The starting design was a 65-residue helical minibinder against a DUF4259 domain-containing protein from Streptosporangiales. All structures and changes in binding described here were predicted, not measured.

Target: MTRTQVDGRSVMGTWGPGPFQSDYAADFVDEVDAASLEAQVELVSSTLHEMARSTGRIPDGAEGVAAAALVAGQCPGGESYATDEGAPKRPLPSFPTELRAVAAAAMTRALDRDSGMGDGWVEAGEAAAWRAEVERIRTLLLQADGAKPHR

Starting design: SEEKEKEKLRNRVERRWKLLGKTGEEELKKKIESMSVEELEKKSVELLEEIIKNPKLGKKLRPAP

Computed backbone of the complex, before any changes:
Amino acid sequence: MTRTQVDGRSVMGTWGPGPFQSDYAADFVDEVDAASLEAQVELVSSTLHEMARSTGRIPDGAEGVAAAALVAGQCPGGESYATDEGAPKRPLPSFPTELRAVAAAAMTRALDRDSGMGDGWVEAGEAAAWRAEVERIRTLLLQADGAKPHR
Amino acid sequence: SEEKEKEKLRNRVERRWKLLGKTGEEELKKKIESMSVEELEKKSVELLEEIIKNPKLGKKLRPAP
């Protein structure tokens, strides 16, 4: 009561609407950078599958958006996600192409109002930019997935 | 593990240092390498408070949605 402090242990920050612009996303990227090549694929895949199958609110969804951006970074038009500030410092292995559909589904979940991911933005312009970024990632994934040679 | 927790906190300190526009990142890295979890948490909070108190910077780092 007599002391006022922001407790850094309980405050996770965000500095922009991009896929790598939060402490949650940055911690996820650090975990990817620390992992073996096989574990990197498993981490991204498990994160996206969990998000894609979720219902209701998504409390740690920024990790899933970061994971989807990494997959989109291997798709035509998304190459900047592999080299953006905050992206993993190490080269990533090629993700299974099947993961593109899972990542797109995760982005659909993020855009669903039930996820709550669009609600916490202080400024409406940032909420709109966040939505546009997620939609861009989803579009890149769907375009790459639709280019597969068979059904 | 305690080493994984320290590394997360070191990264958070470095991110906040950069957001504040401070220089001397190599000196910061040396200083924080030997810090305990508690020291890193304290440093992280100090930098956050510095960002919040600066009118030009207070909008750059805010609670995650």

On binder helix 1, Asn11, Arg12, Arg15 and Arg16 faced an acidic patch formed by target Asp23, Asp27 and Asp30, while Leu19 lay against target Trp15. Leu48 on binder helix 3 met target Val11. The binder's C-terminal loop followed target Met12 to Trp15, making backbone hydrogen bonds through its own Arg62 and Ala64. Each candidate was built from and compared with the template, the best design up to that point.

## Candidate 1

R15G+L19F+E49K ranked worse than the starting design and had no reliable pose. Binder Arg15 had rested on target Trp15 and Ala26 and formed salt bridges across the acidic patch, which glycine cannot do. That loss was a plausible cause, although binder Leu19 also changed beside target Trp15. Binder Glu49 had made no steady contact.

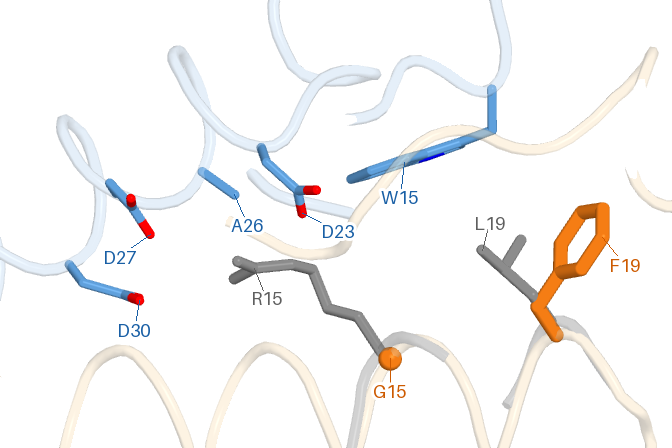
R15G and L19F overlaid on the template's pose near target Trp15, Asp23, Asp27 and Asp30, with old side chains gray, new ones orange and target residues blue. The close-ups each come from a single predicted structure, whose polar contacts are dashed; the description keeps to bonds found in a majority of the models.

## Candidate 2

R15F+R16G+R62H underperformed in silico, and its placement was uncertain. Besides Arg15, the binder lost Arg16, which had engaged target Asp23 and the Val11 backbone, and Arg62, which had paired with target Glu126. Removing so much positive charge probably suited this acidic surface poorly.

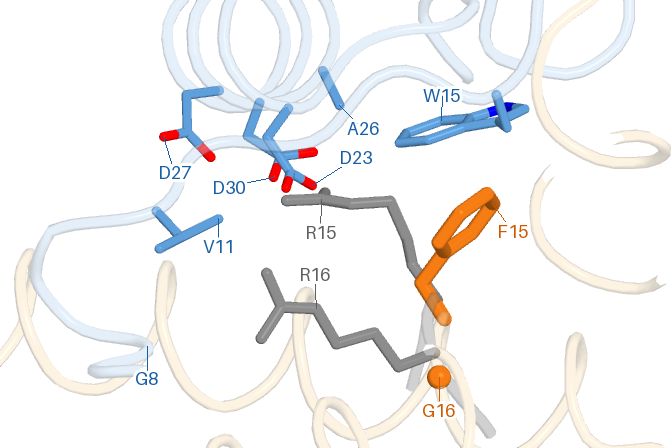
R15F and R16G on the template's pose, near target Val11, Trp15, Asp23 and Asp27.

## Candidate 3

With R12H+R15Y+E41H, the design ranked worse and no dependable complex emerged. Binder Arg12 had touched target Met12 and paired with target Asp27, whereas binder Glu41 had no regular partner. Neither tyrosine nor a mostly neutral histidine would be expected to replace arginine's salt bridges.

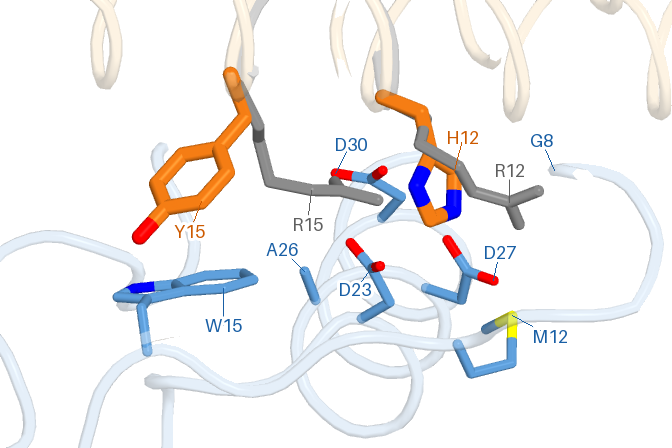
R15Y and R12H on the template's pose, near target Met12, Trp15, Asp23 and Asp27.

## Candidate 4

R12V+E41M+P65I also ranked worse. The pose was unresolved even with binder Arg15 intact. Valine could not supply the salt bridge to target Asp27, and binder Pro65 had nestled against target Thr14, Gly120 and Trp121. Either substitution could have contributed.

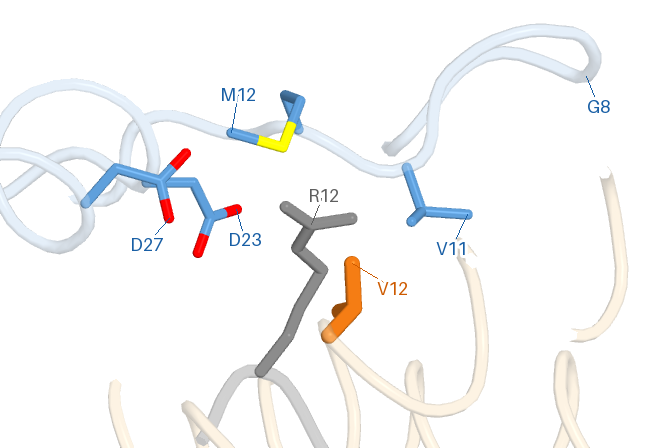
R12V beside target Val11, Met12, Asp23 and Asp27.

## Candidate 5

R12A+L48I+L61K underperformed the template in silico and could not be placed with confidence. Alanine removed a charge facing target Asp27, isoleucine changed the branching beside target Val11, and lysine put a charge where leucine had covered target Gly13, Thr14 and Trp15. Their effects could not be separated.

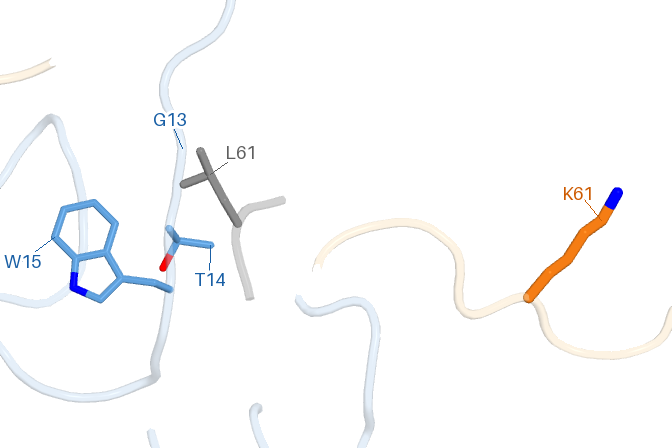
L61K on the template's pose, beside target Gly13, Thr14 and Trp15.

## Candidate 6

N11K+K43L+L61M ranked about level with the template and was not kept. Binder Lys11 still touched target Asp30 but lacked asparagine's hydrogen bond. Binder Met61 retained target Gly13 and Trp15 while losing Thr14, and binder Arg62 gained contact with target Val122. Position 43 on helix 3 stayed outside the interface. These modest exchanges appeared tolerable together.

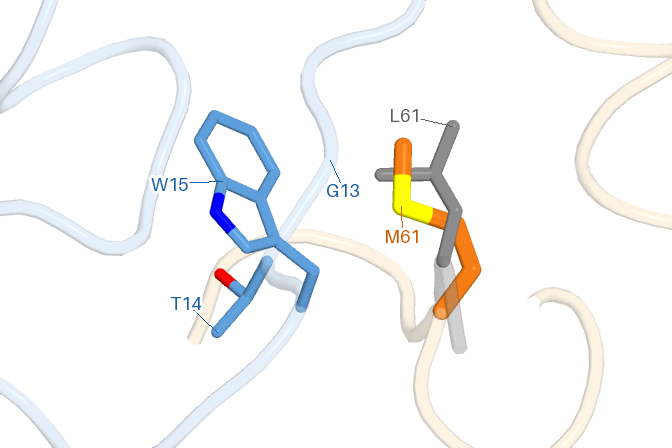
L61M beside target Gly13, Thr14 and Trp15.

## Candidate 7

R15L+L48A+E49R ranked worse, with no trustworthy pose. Leucine offered hydrocarbon for target Trp15 but no charge for the aspartates, and alanine shortened the side chain facing target Val11. A new arginine on helix 3 did not rescue the combination, suggesting that where the charge sat mattered.

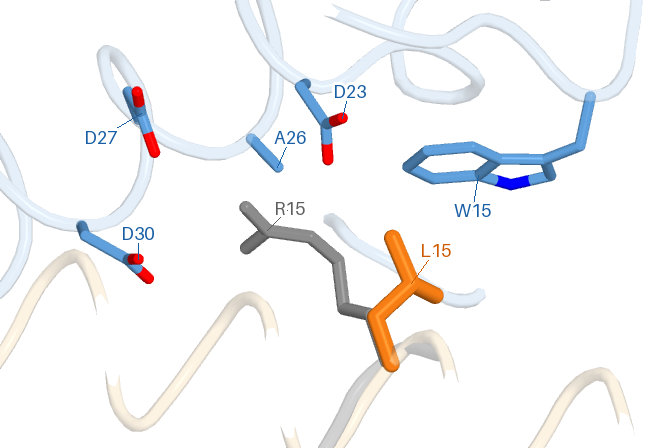
R15L on the template's pose, near target Trp15, Asp23, Asp27 and Asp30.

## Candidate 8

In silico, R12H+R15F+L19R underperformed. Its binding geometry was unclear. Arginine left the helix 1 positions that had paired with target Asp27 and appeared where leucine had met target Trp15. From there it presumably could not stand in for the original salt bridges.

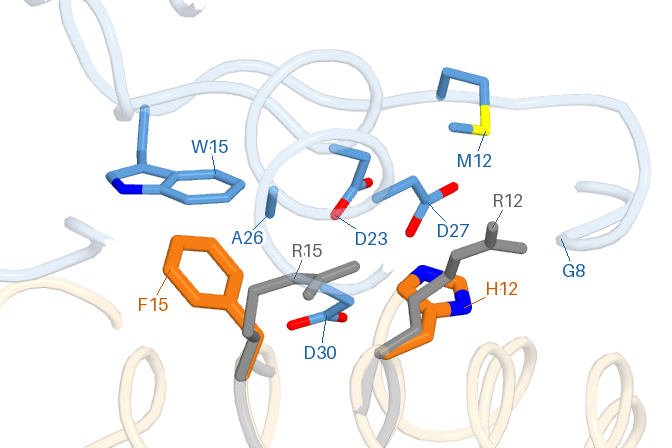
R15F and R12H on the template's pose, near target Met12, Trp15, Asp23 and Asp27.

## Candidate 9

R15M+V45H+L48I ranked worse and gave no convincing complex. Methionine is long and flexible like arginine but uncharged, so lost pairing with the target aspartates was again a likely reason. The helix 3 mutations, at previously unengaged position 45 and at position 48 beside target Val11, could also have contributed.

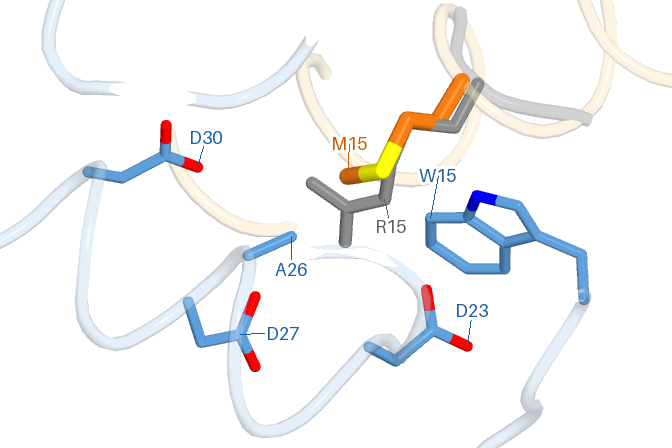
R15M on the template's pose, near target Trp15, Ala26 and the acidic patch.

## Candidate 10

R15F+V45F+P63I underperformed in silico, leaving the starting design as template. No pose was well defined. Binder Val45 had lacked a steady partner and binder Pro63 had only grazed target Met12, so replacing binder Arg15 was the likeliest cause, though losing proline may also have loosened the loop.

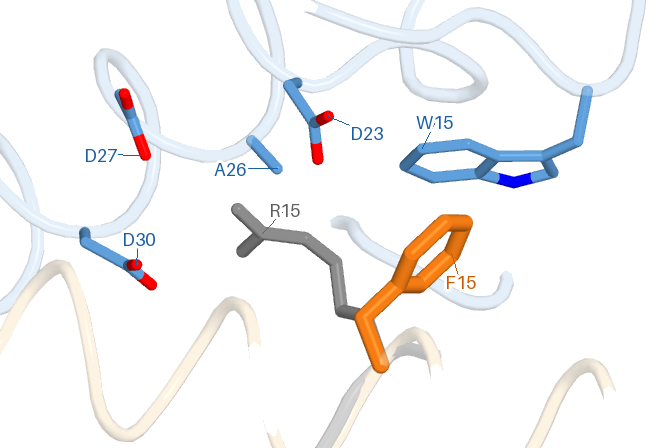
R15F on the template's pose, near target Trp15, Asp23, Asp27 and Asp30.

## Candidate 11

L19H+L48F+K60L ranked far better and became the template. The partners were unchanged: binder His19 lay against target Trp15, binder Phe48 met target Val11, and Leu60 on binder helix 4 skimmed target Thr14 and Trp15 as lysine had. The new rings may have fitted these nonpolar surfaces more closely, but the contacts neither explained the size of the gain nor singled out a mutation.

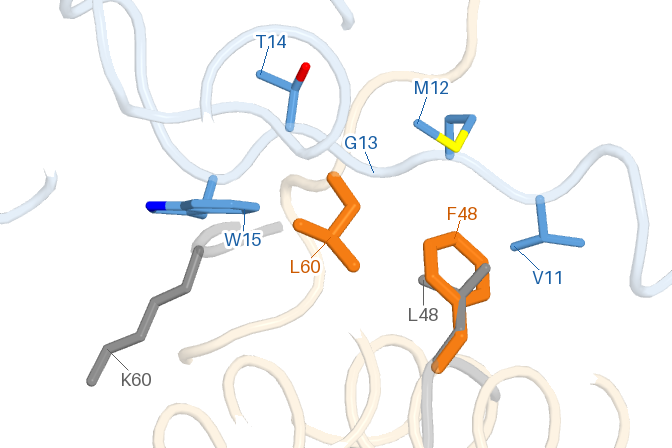
K60L and L48F along target Val11 to Trp15, with the old binder overlaid on the new pose.

## Candidate 12

E25I+K42E+G58A ranked far worse than the new template and lost a reliable placement. None of the original residues, on binder helices 2, 3 and 4 respectively, had steadily touched the target, so contacts offered no explanation. A disturbance of the binder's own fold was one possibility.

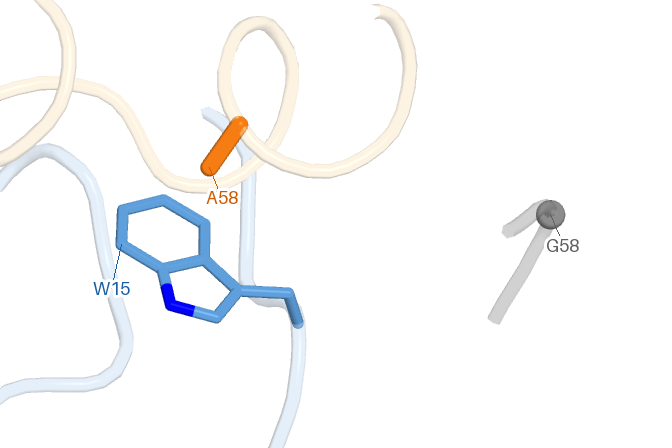
G58A on the template's pose, with target Trp15.

## Candidate 13

R16H+K18M+E49D underperformed in silico. Binder His16 made a hydrogen bond to target Asp23 in place of arginine's salt bridge and no longer bonded to the target Val11 backbone. Further along helix 1, Met18 lost the salt bridge that Lys18 had made with target Glu85. A faint contact between binder position 49 and target Val6 also disappeared. Poorer charge pairing seemed the most likely cost.

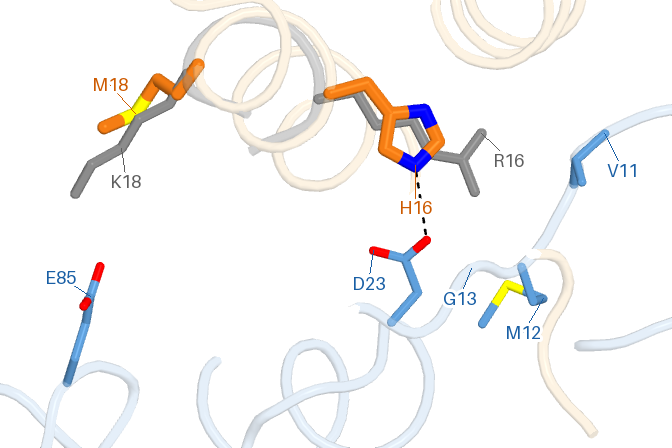
R16H and K18M with target Val11, Asp23 and Glu85.

## Candidate 14

N11K+K42E+L61F outperformed the template in silico and was carried forward. Binder Phe61 lay against target Gly13 and Trp15, whereas the template's Leu61 had touched target Thr14. Binder Lys11 stayed against target Asp30 without the former hydrogen bond, binder Glu42 had no steady partner, and binder Arg12 lost contact with target Asp23. Aromatic packing may have helped, since N11K with methionine at 61 had brought no gain in candidate 6, but those designs differed elsewhere too.

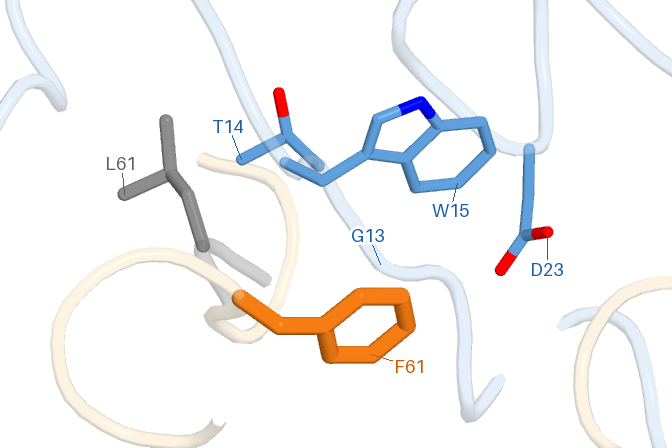
L61F near target Gly13, Thr14 and Trp15, with the old binder overlaid on the new pose.

## Candidate 15

S36T+I51G+I52A ranked better and became the template. Neither loop position 36 nor helix 3 positions 51 and 52 steadily contacted the target, before or after. Elsewhere, binder Arg12 regained target Asp23 and binder Arg62 settled against target Thr14. Binder Phe61 left target Gly13 and Trp15, and binder Ala64 lost its packing against target Met12. Smaller helix 3 side chains may have let the binder shift, although these exchanges did not clearly explain the gain.

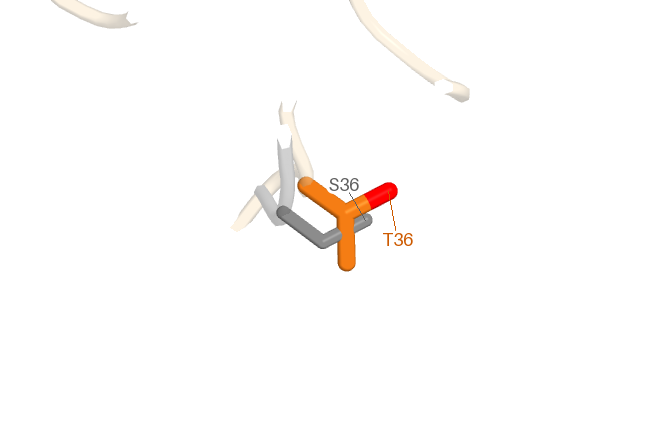
S36T, with no target residue close enough to be drawn.

## Candidate 16

K8M+K18D+F48Q underperformed in silico by a wide margin. Binder Met8 still touched target Asp27, but without lysine's charge. Binder Asp18 lost the salt bridge to target Glu85 and may have repelled it. Binder Gln48 kept target Val11 but lost target Gly13, which phenylalanine had covered. Poorer charge matching and reduced nonpolar packing were both plausible causes.

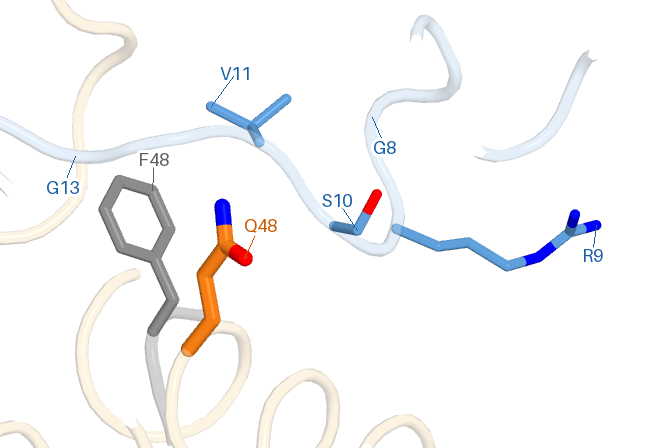
F48Q beside target Gly8, Arg9, Ser10, Val11 and Gly13.

## Candidate 17

With E41R+K59A+A64G, the design ranked worse. Binder Gly64 kept the backbone hydrogen bond to target Met12 but lost alanine's contacts with target Gly13 and Tyr24. Packing also lapsed between binder Arg12 and target Asp23, and between binder Arg62 and target Thr14. Binder Arg41 only brushed target Gly8, and position 59 remained marginal. The missing methyl group and a more flexible loop offered a reasonable, unproven explanation.

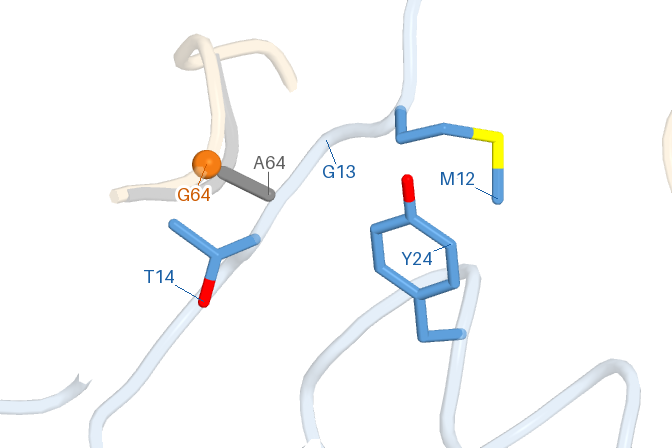
A64G beside target Met12, Gly13, Thr14 and Tyr24.

## Candidate 18

R16A+E41K+R62K ranked far worse. Binder Ala16 lost the links to target Asp23 and the Val11 backbone. Binder Lys62 preserved the bonds to target Thr14 and Glu126 while trading target Glu123 for Trp121, and binder Ala64 lost target Gly13. Binder Lys41 gained contacts along target Val6 to Gly8, including a hydrogen bond to the Asp7 backbone. The loss of binder Arg16 probably outweighed these additions.

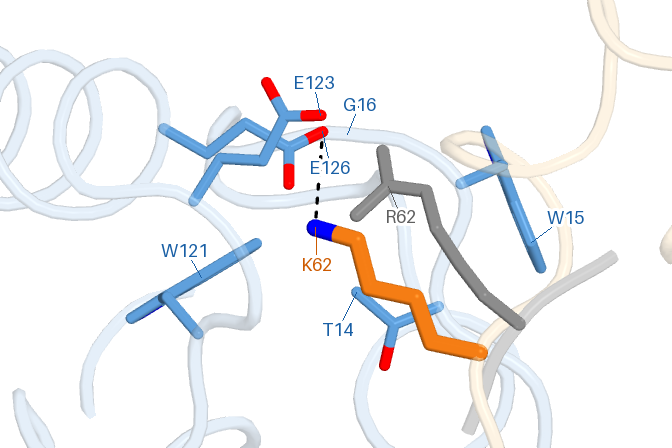
R62K near target Thr14, Trp121, Glu123 and Glu126.

## Final design and target preferences

Candidate 15 was the best overall, ranking far better than the start with a confidently predicted interface. It carried L19H+L48F+K60L, N11K+K42E+L61F and S36T+I51G+I52A.

Final design: SEEKEKEKLRKRVERRWKHLGKTGEEELKKKIESMTVEELEEKSVELFEEGAKNPKLGKLFRPAP

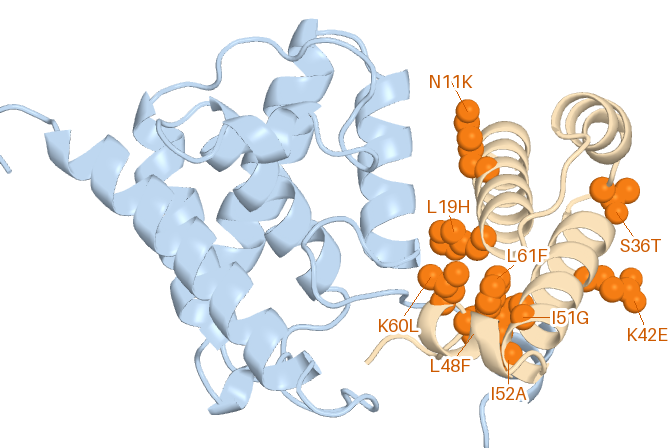
The whole final complex, with the target pale blue, the binder pale orange and side chains that differ from the start as orange spheres.

The predictions favored a positively charged face on binder helix 1: Arg12 paired with target Asp27, Arg15 with target Asp23 and Asp27, Arg16 with target Asp23 and the Val11 backbone, and Lys18 with target Glu85. Binder Lys8 and Lys11 lay against the same acidic patch. Rings suited the neighboring nonpolar surface, with binder His19 on target Trp15 and binder Phe48 over target Val11 and Gly13.

In the binder's terminal loop, the favored arrangement kept backbone hydrogen bonds to target Thr14 and Met12, a positive side chain at 62 for target Glu126, alanine at 64 against target Tyr24, and proline at 65 against target Gly120 and Trp121.

Mutations always came in groups, so preferences at single positions remained inferences. With that limit, the predictions argued against replacing binder Arg12, Arg15 or Arg16, removing or reversing the charge at 18, exchanging Phe48 for a polar side chain, or trimming Ala64 to glycine. Positions outside the interface also deserved care, since mutations confined to them moved the ranking in both directions.